# Fitting a nanobody to a sulfur carrier protein

A site built from β-strands and short loops poses a mixed chemical problem. Its oily side chains favor burial, while its polar groups need new hydrogen-bond partners once water is displaced. Here that site belongs to the molybdopterin synthase sulfur carrier subunit from Chloroflexota, and the binder is a nanobody. All structures and outcomes are computed predictions, untested by experiment.

Target sequence: MNTQSNESKPANNRLDNYDSVTIELFGTARLLAGKNKISITYDNPTHLWELLRKLADIEPKLVGIVISNDRNSLTKSFILNLNGDRFVTDMNEVVVSGDNVLIFSSQSGG

Starting nanobody: QVQLQESGGGLVQAGGSLRLSCAASERISNLALIGWFRQGPGKEREFAAAILVFPDYSYYADSVKGRFTISRDNDKNTVYLQMNSLKPDDTAVYYCAAVGYSPNVSFRDASDIQYWGQGTQVTVSS

Predicted structure:
Amino acid sequence: MNTQSNESKPANNRLDNYDSVTIELFGTARLLAGKNKISITYDNPTHLWELLRKLADIEPKLVGIVISNDRNSLTKSFILNLNGDRFVTDMNEVVVSGDNVLIFSSQSGG
Amino acid sequence: QVQLQESGGGLVQAGGSLRLSCAASERISNLALIGWFRQGPGKEREFAAAILVFPDYSYYADSVKGRFTISRDNDKNTVYLQMNSLKPDDTAVYYCAAVGYSPNVSFRDASDIQYWGQGTQVTVSS
């Protein structure tokens, strides 16, 4: 049981935090940012590239290493997975409130 | 081709616990996602729980959150589903499922699953 409900009278409690997306950082990205989770709120539906730009503003140490210098994509060494279940390469994908965006490095075999 | 073999199903009373196992014929590290679907009487096969193999991220259907725990043992190429506080509505055939890496595949969608086990029956009596 989670106490994250709020005062509004919606049909669904999860709608109380409209346009909130969690970014989870692993490995090198986590180390550079100094944290493993960042919650980002938006007023509107947003695209992944917009989320990356917001993340770059919050964690500028990621730019050039995790986030591309133009801030539109990840660098080639990093992978984005949506909700743990889907790898995404198209940064024009729309994310919705309650989504988890996972960012982690490509792992060398070994 | 990856082969998946489930075990551990059976009859259990409501409130009880059961642990399912899924043995994979190849290293789990070669898979992108592995987990469990279930199909109750008269229902479609639905997602229950999964592990994103790297970076080892687990997630669950809302109906089982807090009651089911997915885990794995890489040395045994086995994934486990620990099911606690079982209810009659948990009665289903439980299928182990897996996918390789693909940017267009969603593990929550049964039609996107590449490898299925044969299923194991779990029956929860009231």
């Amino acid at each position: 049981m989670n106490t994250q409900s709020n005062e509004s009278k919606p049909a669904n409690n999860r709608l109380d935090n409209y346009d909130s997306v969690t970014i989870e950082l692993f490995g090198t990205a986590r180390l550079l940012a100094g944290k493993n989770k960042i919650s980002i709120t938006y007023d509107n539906p947003t695209h992944l590239w917009e989320l990356l730009r917001k993340l770059a503003d919050i964690e500028p140490k990621l730019v050039g290493i995790v986030i591309s210098n133009d801030r539109n994509s990840l660098t080639k060494s990093f992978i984005l997975n949506l909700n743990g279940d889907r790898f995404v390469t198209d940064m024009n994908e729309v994310v919705v409130s309650g989504d988890n965006v996972l960012i982690f490095s490509s792992q060398s075999g070994g | 081709q990856v082969q998946l073999q489930e075990s551990g199903g059976g009859l259990v009373q409501a409130g009880g616990s059961l642990r399912l196992s899924c043995a994979a014929s190849e290293r789990i590290s070669n898979l992108a996602l592995i987990g469990w679907f279930r199909q109750g009487p008269g229902k479609e096969r639905e997602f229950a729980a999964a592990i994103l193999v790297f970076p080892d991220y687990s997630y669950y259907a809302d109906s089982v959150k807090g009651r089911f725990t997915i885990s794995r043992d890489n040395d045994k190429n086995t994934v486990y589903l620990q099911m606690n506080s079982l209810k009659p509505d948990d009665t289903a055939v439980y299928y182990c499922a897996a996918v390789g890496y693909s940017p267009n595949v969603s593990f929550r969608d049964a039609s996107d699953i590449q490898y299925w086990g044969q299923g194991t029956q779990v029956t929860v009596s009231s």

Numbering runs sequentially along each chain, not by an antibody scheme. Each trial edits the current lead, the best nanobody so far, and is compared with it.

## The binding loops: CDR1, CDR2 and CDR3

Q: The starting nanobody has no reliable placement on the target, so its contacts are unknown. What do Pro55Met in CDR2 and Arg108Lys in CDR3 do?

A: The pair ranks worse, and the placement remains uncertain.

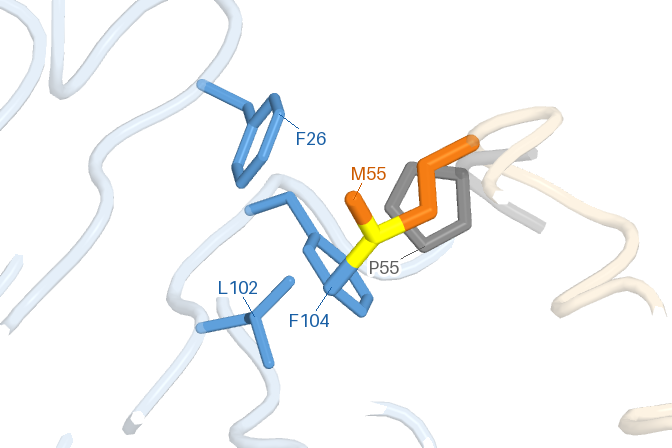
Pro55Met, with the old side chain gray, the new one orange, and target Phe26, Leu102 and Phe104 blue. Each close-up shows one of several predicted models, with close polar atoms joined by dashes; a bond that most other predictions lack is treated as absent in the text.

Q: What about Leu52Phe, which adds an aromatic ring to CDR2?

A: This also ranks worse, with no dependable contacts to explain why.

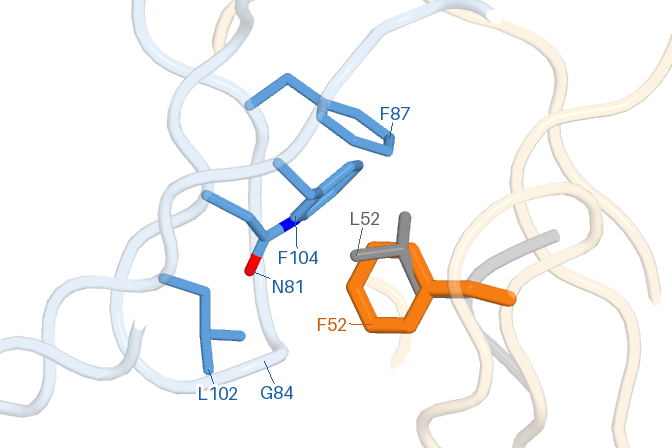
Leu52Phe with target Asn81, Phe87 and Phe104, the old binder overlaid on the new pose.

Q: How do Leu33Ile in CDR1 and Tyr57Asn in CDR2 fare?

A: Predicted affinity is lower, and the nanobody still has no settled position.

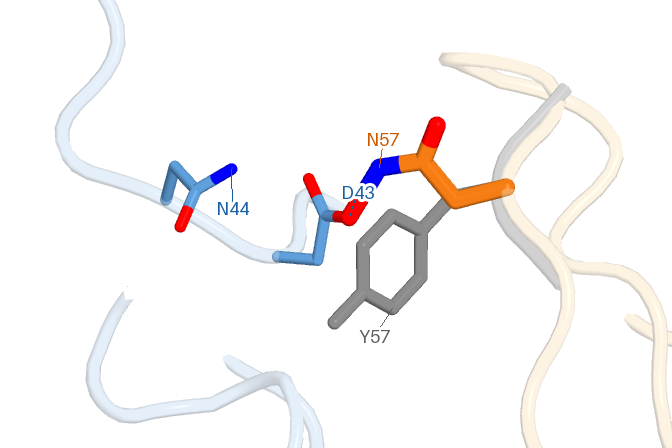
Tyr57Asn with target Asp43 and Asn44, the old binder overlaid on the new pose.

Q: What does Arg108Lys do alone?

A: It ranks far better and becomes the current lead. Lys108 rests against target Asp85 and hydrogen-bonds to it through its own backbone. Both side chains are positive, so lysine's slimmer tip may simply fit better. The result also implicates Met55 in the first trial.

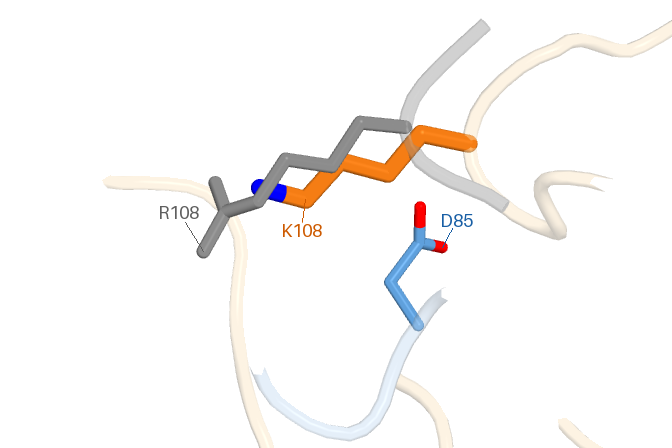
Arg108Lys with target Asp85.

## Around the target's strands

Q: Pro103 in CDR3 touches target Thr89. What follows from Pro103Ala?

A: The modelled interaction gets much weaker, and the placement becomes unreliable. Alanine may be too small to maintain that contact.

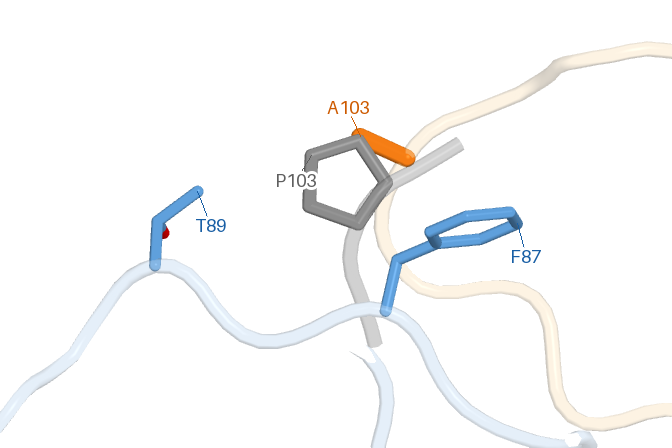
Pro103Ala with target Phe87 and Thr89.

Q: In CDR2, Leu52 nestles among target Asn81, Gly84, Phe87 and Phe104, while Tyr57 lies against target Gly84 and Leu102. How do Leu52Ile and Tyr57Asn fare?

A: They rank far worse, leaving no trustworthy pose. Altered branching at 52 or loss of the ring at 57 could spoil the fit.

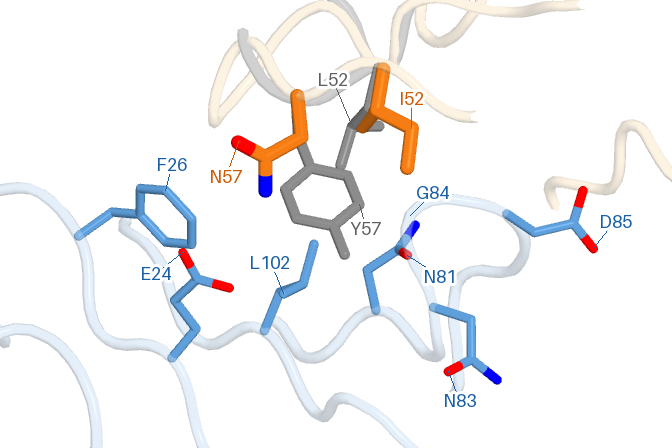
Leu52Ile and Tyr57Asn overlaid on the earlier pose, with target Asn81, Gly84 and Leu102.

Q: What if Leu52Gly removes that same leucine side chain, while Pro103Thr changes the contact with target Thr89?

A: Predicted affinity is far lower, and no clear placement emerges. Glycine would probably leave a hydrophobic gap, though either edit could be responsible.

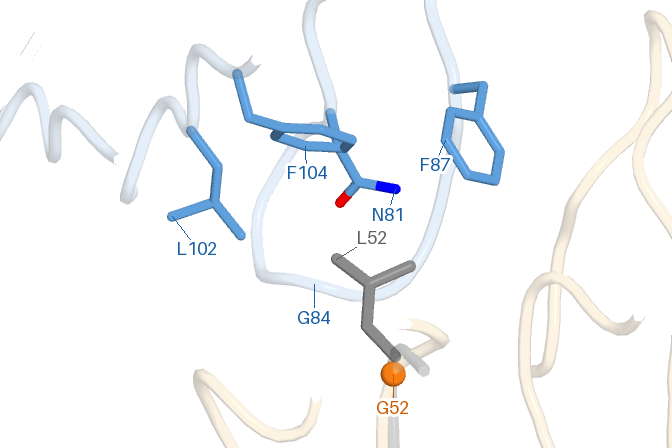
Leu52Gly overlaid on the earlier pose, with target Asn81, Phe87 and Phe104.

Q: CDR2's Phe54 touches target Phe104, and its Tyr57 touches target Gly84 and Leu102. What do Phe54Leu and Tyr57Arg do?

A: They are predicted to weaken binding greatly, and the pose is uncertain. One possibility is that arginine's charge sits poorly beside the target's oily Leu102.

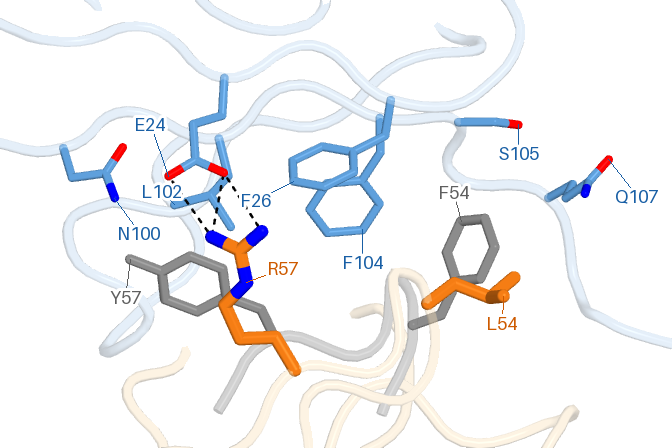
Phe54Leu and Tyr57Arg with target Glu24, Phe26, Leu102 and Phe104.

Q: In CDR3, Tyr101 leans on target Phe87, and Ser106 hydrogen-bonds to target Asp85. What about Tyr101Ser with Ser106Asp?

A: The design ranks far worse and cannot be placed reliably. Losing an aromatic contact and bringing two negative charges together are both plausible causes.

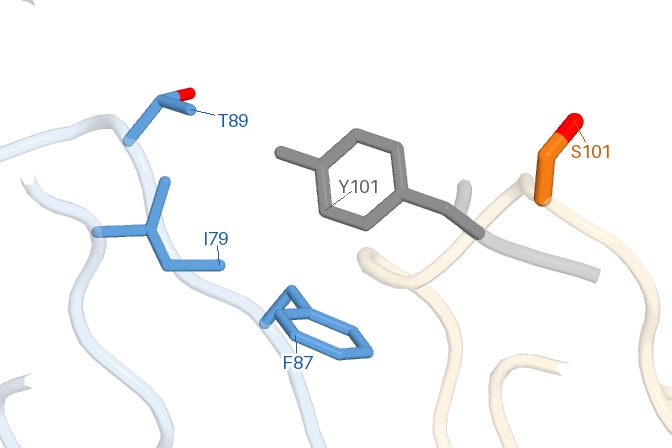
Tyr101Ser overlaid on the earlier pose, with target Ile79, Phe87 and Thr89.

Q: Also in CDR3, Ser102 grazes target Phe87, and the backbone of Phe107 hydrogen-bonds to target Asp85. How do Ser102Met and Phe107Tyr fare?

A: The modelled interaction gets far weaker, with no dependable pose. Both edits add bulk, which might distort the loop.

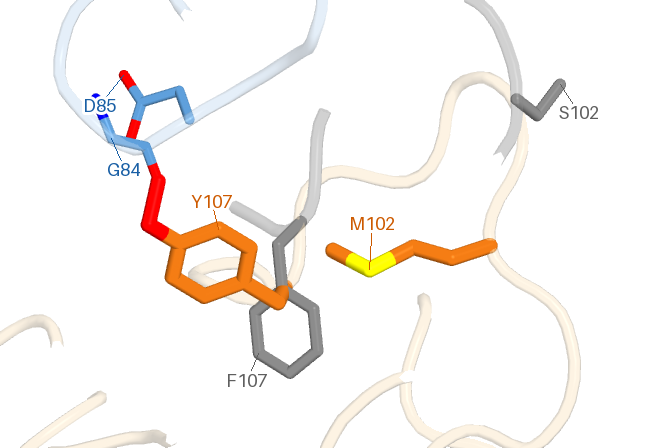
Ser102Met and Phe107Tyr with target Gly84 and Asp85.

Q: CDR2's Pro55 sits against target Phe26 and Phe104, while CDR3's Asn104 shares a backbone-to-backbone hydrogen bond with target Phe87. What do Pro55Val and Asn104Gly do?

A: Predicted affinity is higher, and both edits join the current lead. The new residues keep those contacts, and the nanobody's Phe54 now also reaches target Ile79 and Phe87. Either edit may give its loop more freedom to settle.

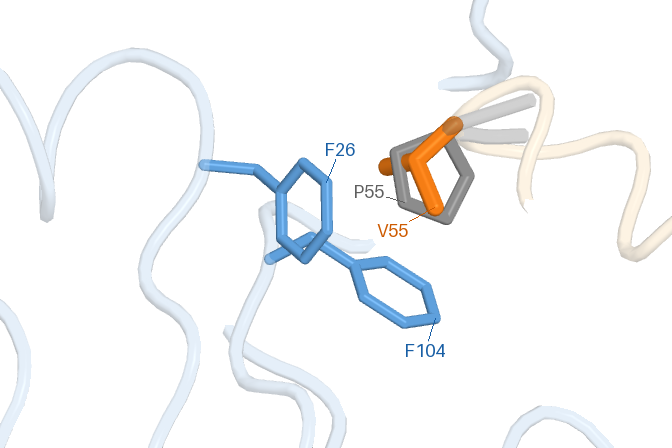
Pro55Val with target Phe26 and Phe104.

## The target's Gly84 to Phe87 stretch

Q: In CDR2, Leu52 still contacts target Asn81, Gly84, Phe87 and Phe104. Nearby Tyr59 covers target Gly84 and Asp85, hydrogen-bonding to the latter. What follows from Leu52Ser and Tyr59Arg?

A: The pair ranks far worse and loses its defined placement. Any attraction between arginine and target Asp85 apparently cannot offset the disrupted packing.

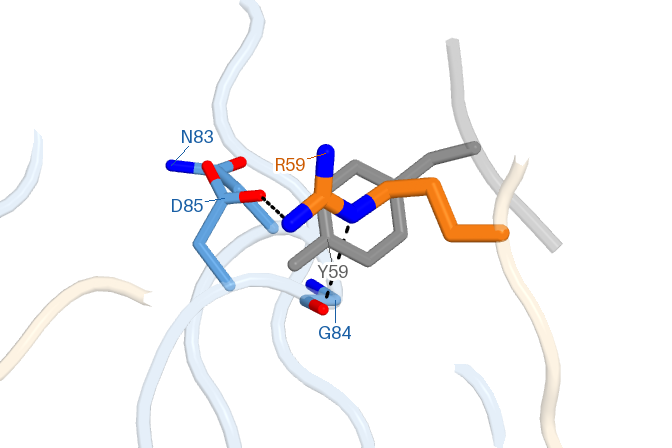
Tyr59Arg with target Asn83, Gly84 and Asp85.

Q: Tyr101Phe removes the hydroxyl from the CDR3 ring touching target Phe87. How does it rank?

A: Far worse. The ring keeps its contact, but the nanobody's Phe54 loses target Phe87, and its Pro103 loses target Thr89. The hydroxyl may help organize the loops, although no hydrogen bond to the target accounts for this.

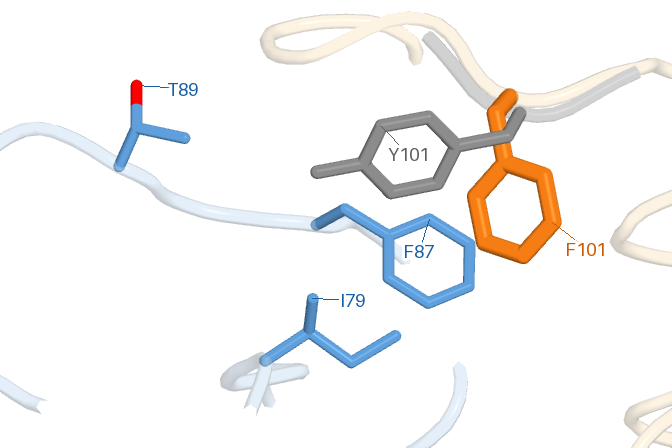
Tyr101Phe with target Ile79, Phe87 and Thr89.

Q: What does Tyr59Leu do, replacing the tyrosine that touches target Gly84 and hydrogen-bonds to target Asp85?

A: It is predicted to weaken binding. Leucine touches both residues but cannot make the side-chain hydrogen bond, a likely cost. Contacts with target Asp85 also shift: the nanobody's Leu33 packs closer, Phe107 switches to backbone-to-backbone bonding, and Lys108 loses its hydrogen bond.

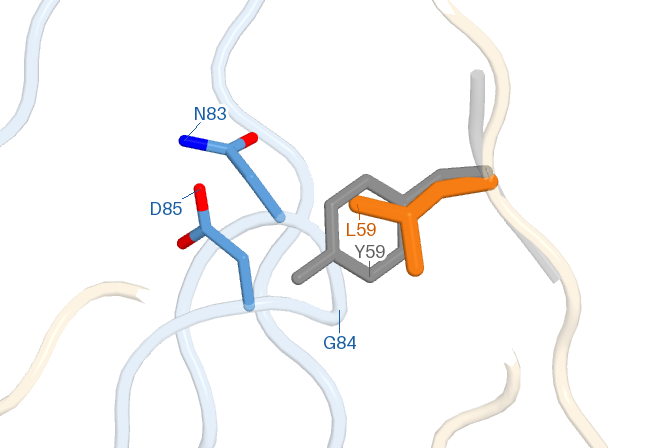
Tyr59Leu with target Asn83, Gly84 and Asp85.

Q: CDR1's Leu33 only brushes target Gly84, Asp85 and Phe87, and CDR2's Val53 makes no consistent target contact. What about Leu33Asn with Val53Ile?

A: The modelled interaction gets stronger, making this the current lead. Asn33 hydrogen-bonds to the backbone of target Gly84, and the nanobody's Tyr59 moves its hydrogen bond there from target Asp85. CDR3's Phe107 gains a backbone-to-backbone bond with target Asp85. A small amide probably suits this exposed backbone, but Ile53, still without a lasting target contact, could contribute indirectly.

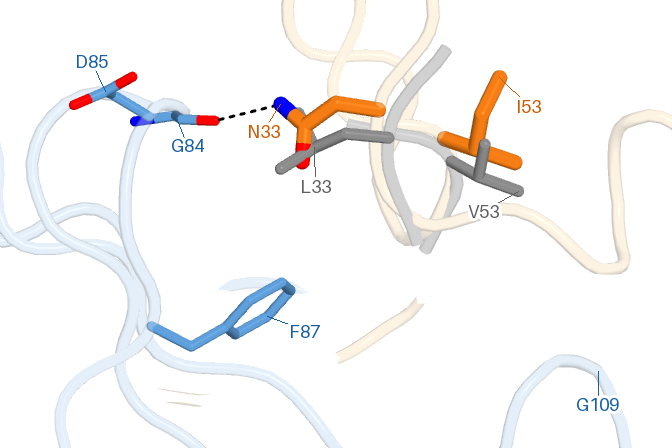
Leu33Asn and Val53Ile with target Gly84, Asp85 and Phe87.

## The hydrophobic patch and its edges

Q: The nanobody's Phe54 touches target Ile79, Phe87, Phe104 and Ser108, and its Pro103 meets target Thr89. How do Phe54Ala and Pro103Ile fare?

A: Predicted affinity is about the same, so the current lead stays. Ala54 retains only target Phe104, while Ile103 touches target Phe87 as well as Thr89. Packing gained by one loop may offset packing lost by the other.

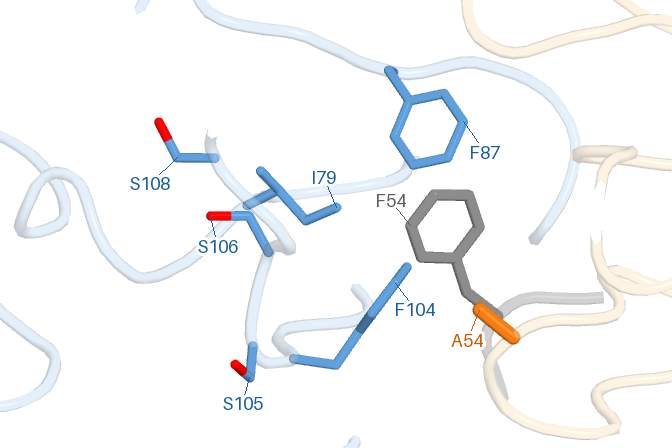
Phe54Ala with target Ile79, Phe87, Phe104 and Ser108.

Q: The nanobody's Val55 contacts target Phe26 and Phe104, and its Gly104 pairs with the backbone of target Phe87. What do Val55Ile and Gly104Asp do?

A: They rank worse. Ile55 adds a contact with target Leu102, but Asp104 loses the backbone bond, and the nanobody's Phe54 trades target Phe87 for Ser106. The broken backbone pairing is a plausible cause, though neither edit is tested alone.

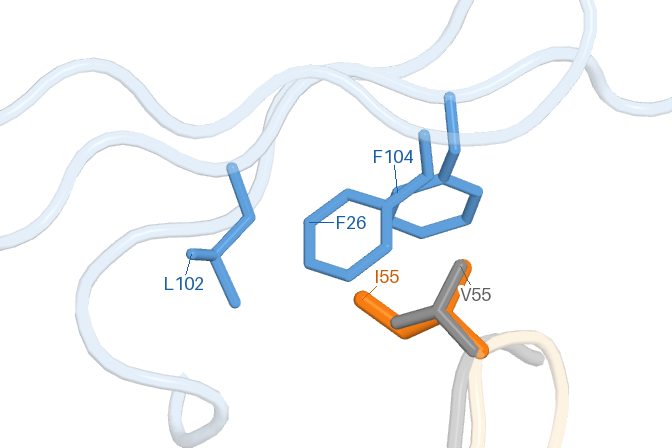
Val55Ile with target Phe26, Leu102 and Phe104.

## The whole interface

The best design carries Leu33Asn, Val53Ile, Pro55Val, Asn104Gly and Arg108Lys. It ranks far better than the start, and its interface is predicted with confidence.

Final nanobody: QVQLQESGGGLVQAGGSLRLSCAASERISNLANIGWFRQGPGKEREFAAAILIFVDYSYYADSVKGRFTISRDNDKNTVYLQMNSLKPDDTAVYYCAAVGYSPGVSFKDASDIQYWGQGTQVTVSS

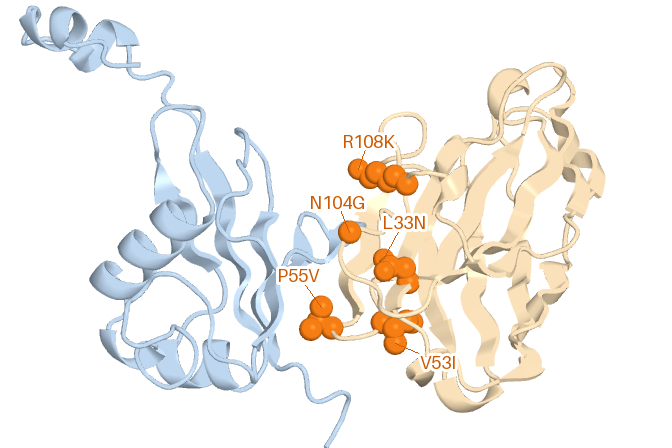
The final complex, with the target pale blue, the binder pale orange, and side chains that differ from the start as orange spheres.

The predictions favor a binder that covers the target's hydrophobic patch and hydrogen-bonds along its Gly84 to Phe87 stretch. The cover comes from the nanobody's Leu52, Phe54, Val55, Tyr57 and Tyr101, with Pro103 against target Thr89. Alanine at 54 is tolerated alongside isoleucine at 103.

For the polar stretch, they favor Asn33 and Tyr59 as partners for the backbone of target Gly84. In CDR3, Gly104 pairs with the backbone of target Phe87, while Ser106 and the backbones of Phe107 and Lys108 engage target Asp85. Lysine at 108 is the only gain isolated by a single edit.

The predictions argue against removing Tyr101's hydroxyl, shrinking Pro103 to alanine or replacing Tyr59 with leucine. Every design that replaces Leu52 or Tyr57, or puts aspartate at binder position 104 or 106, also ranks worse, although most of that evidence comes from paired edits.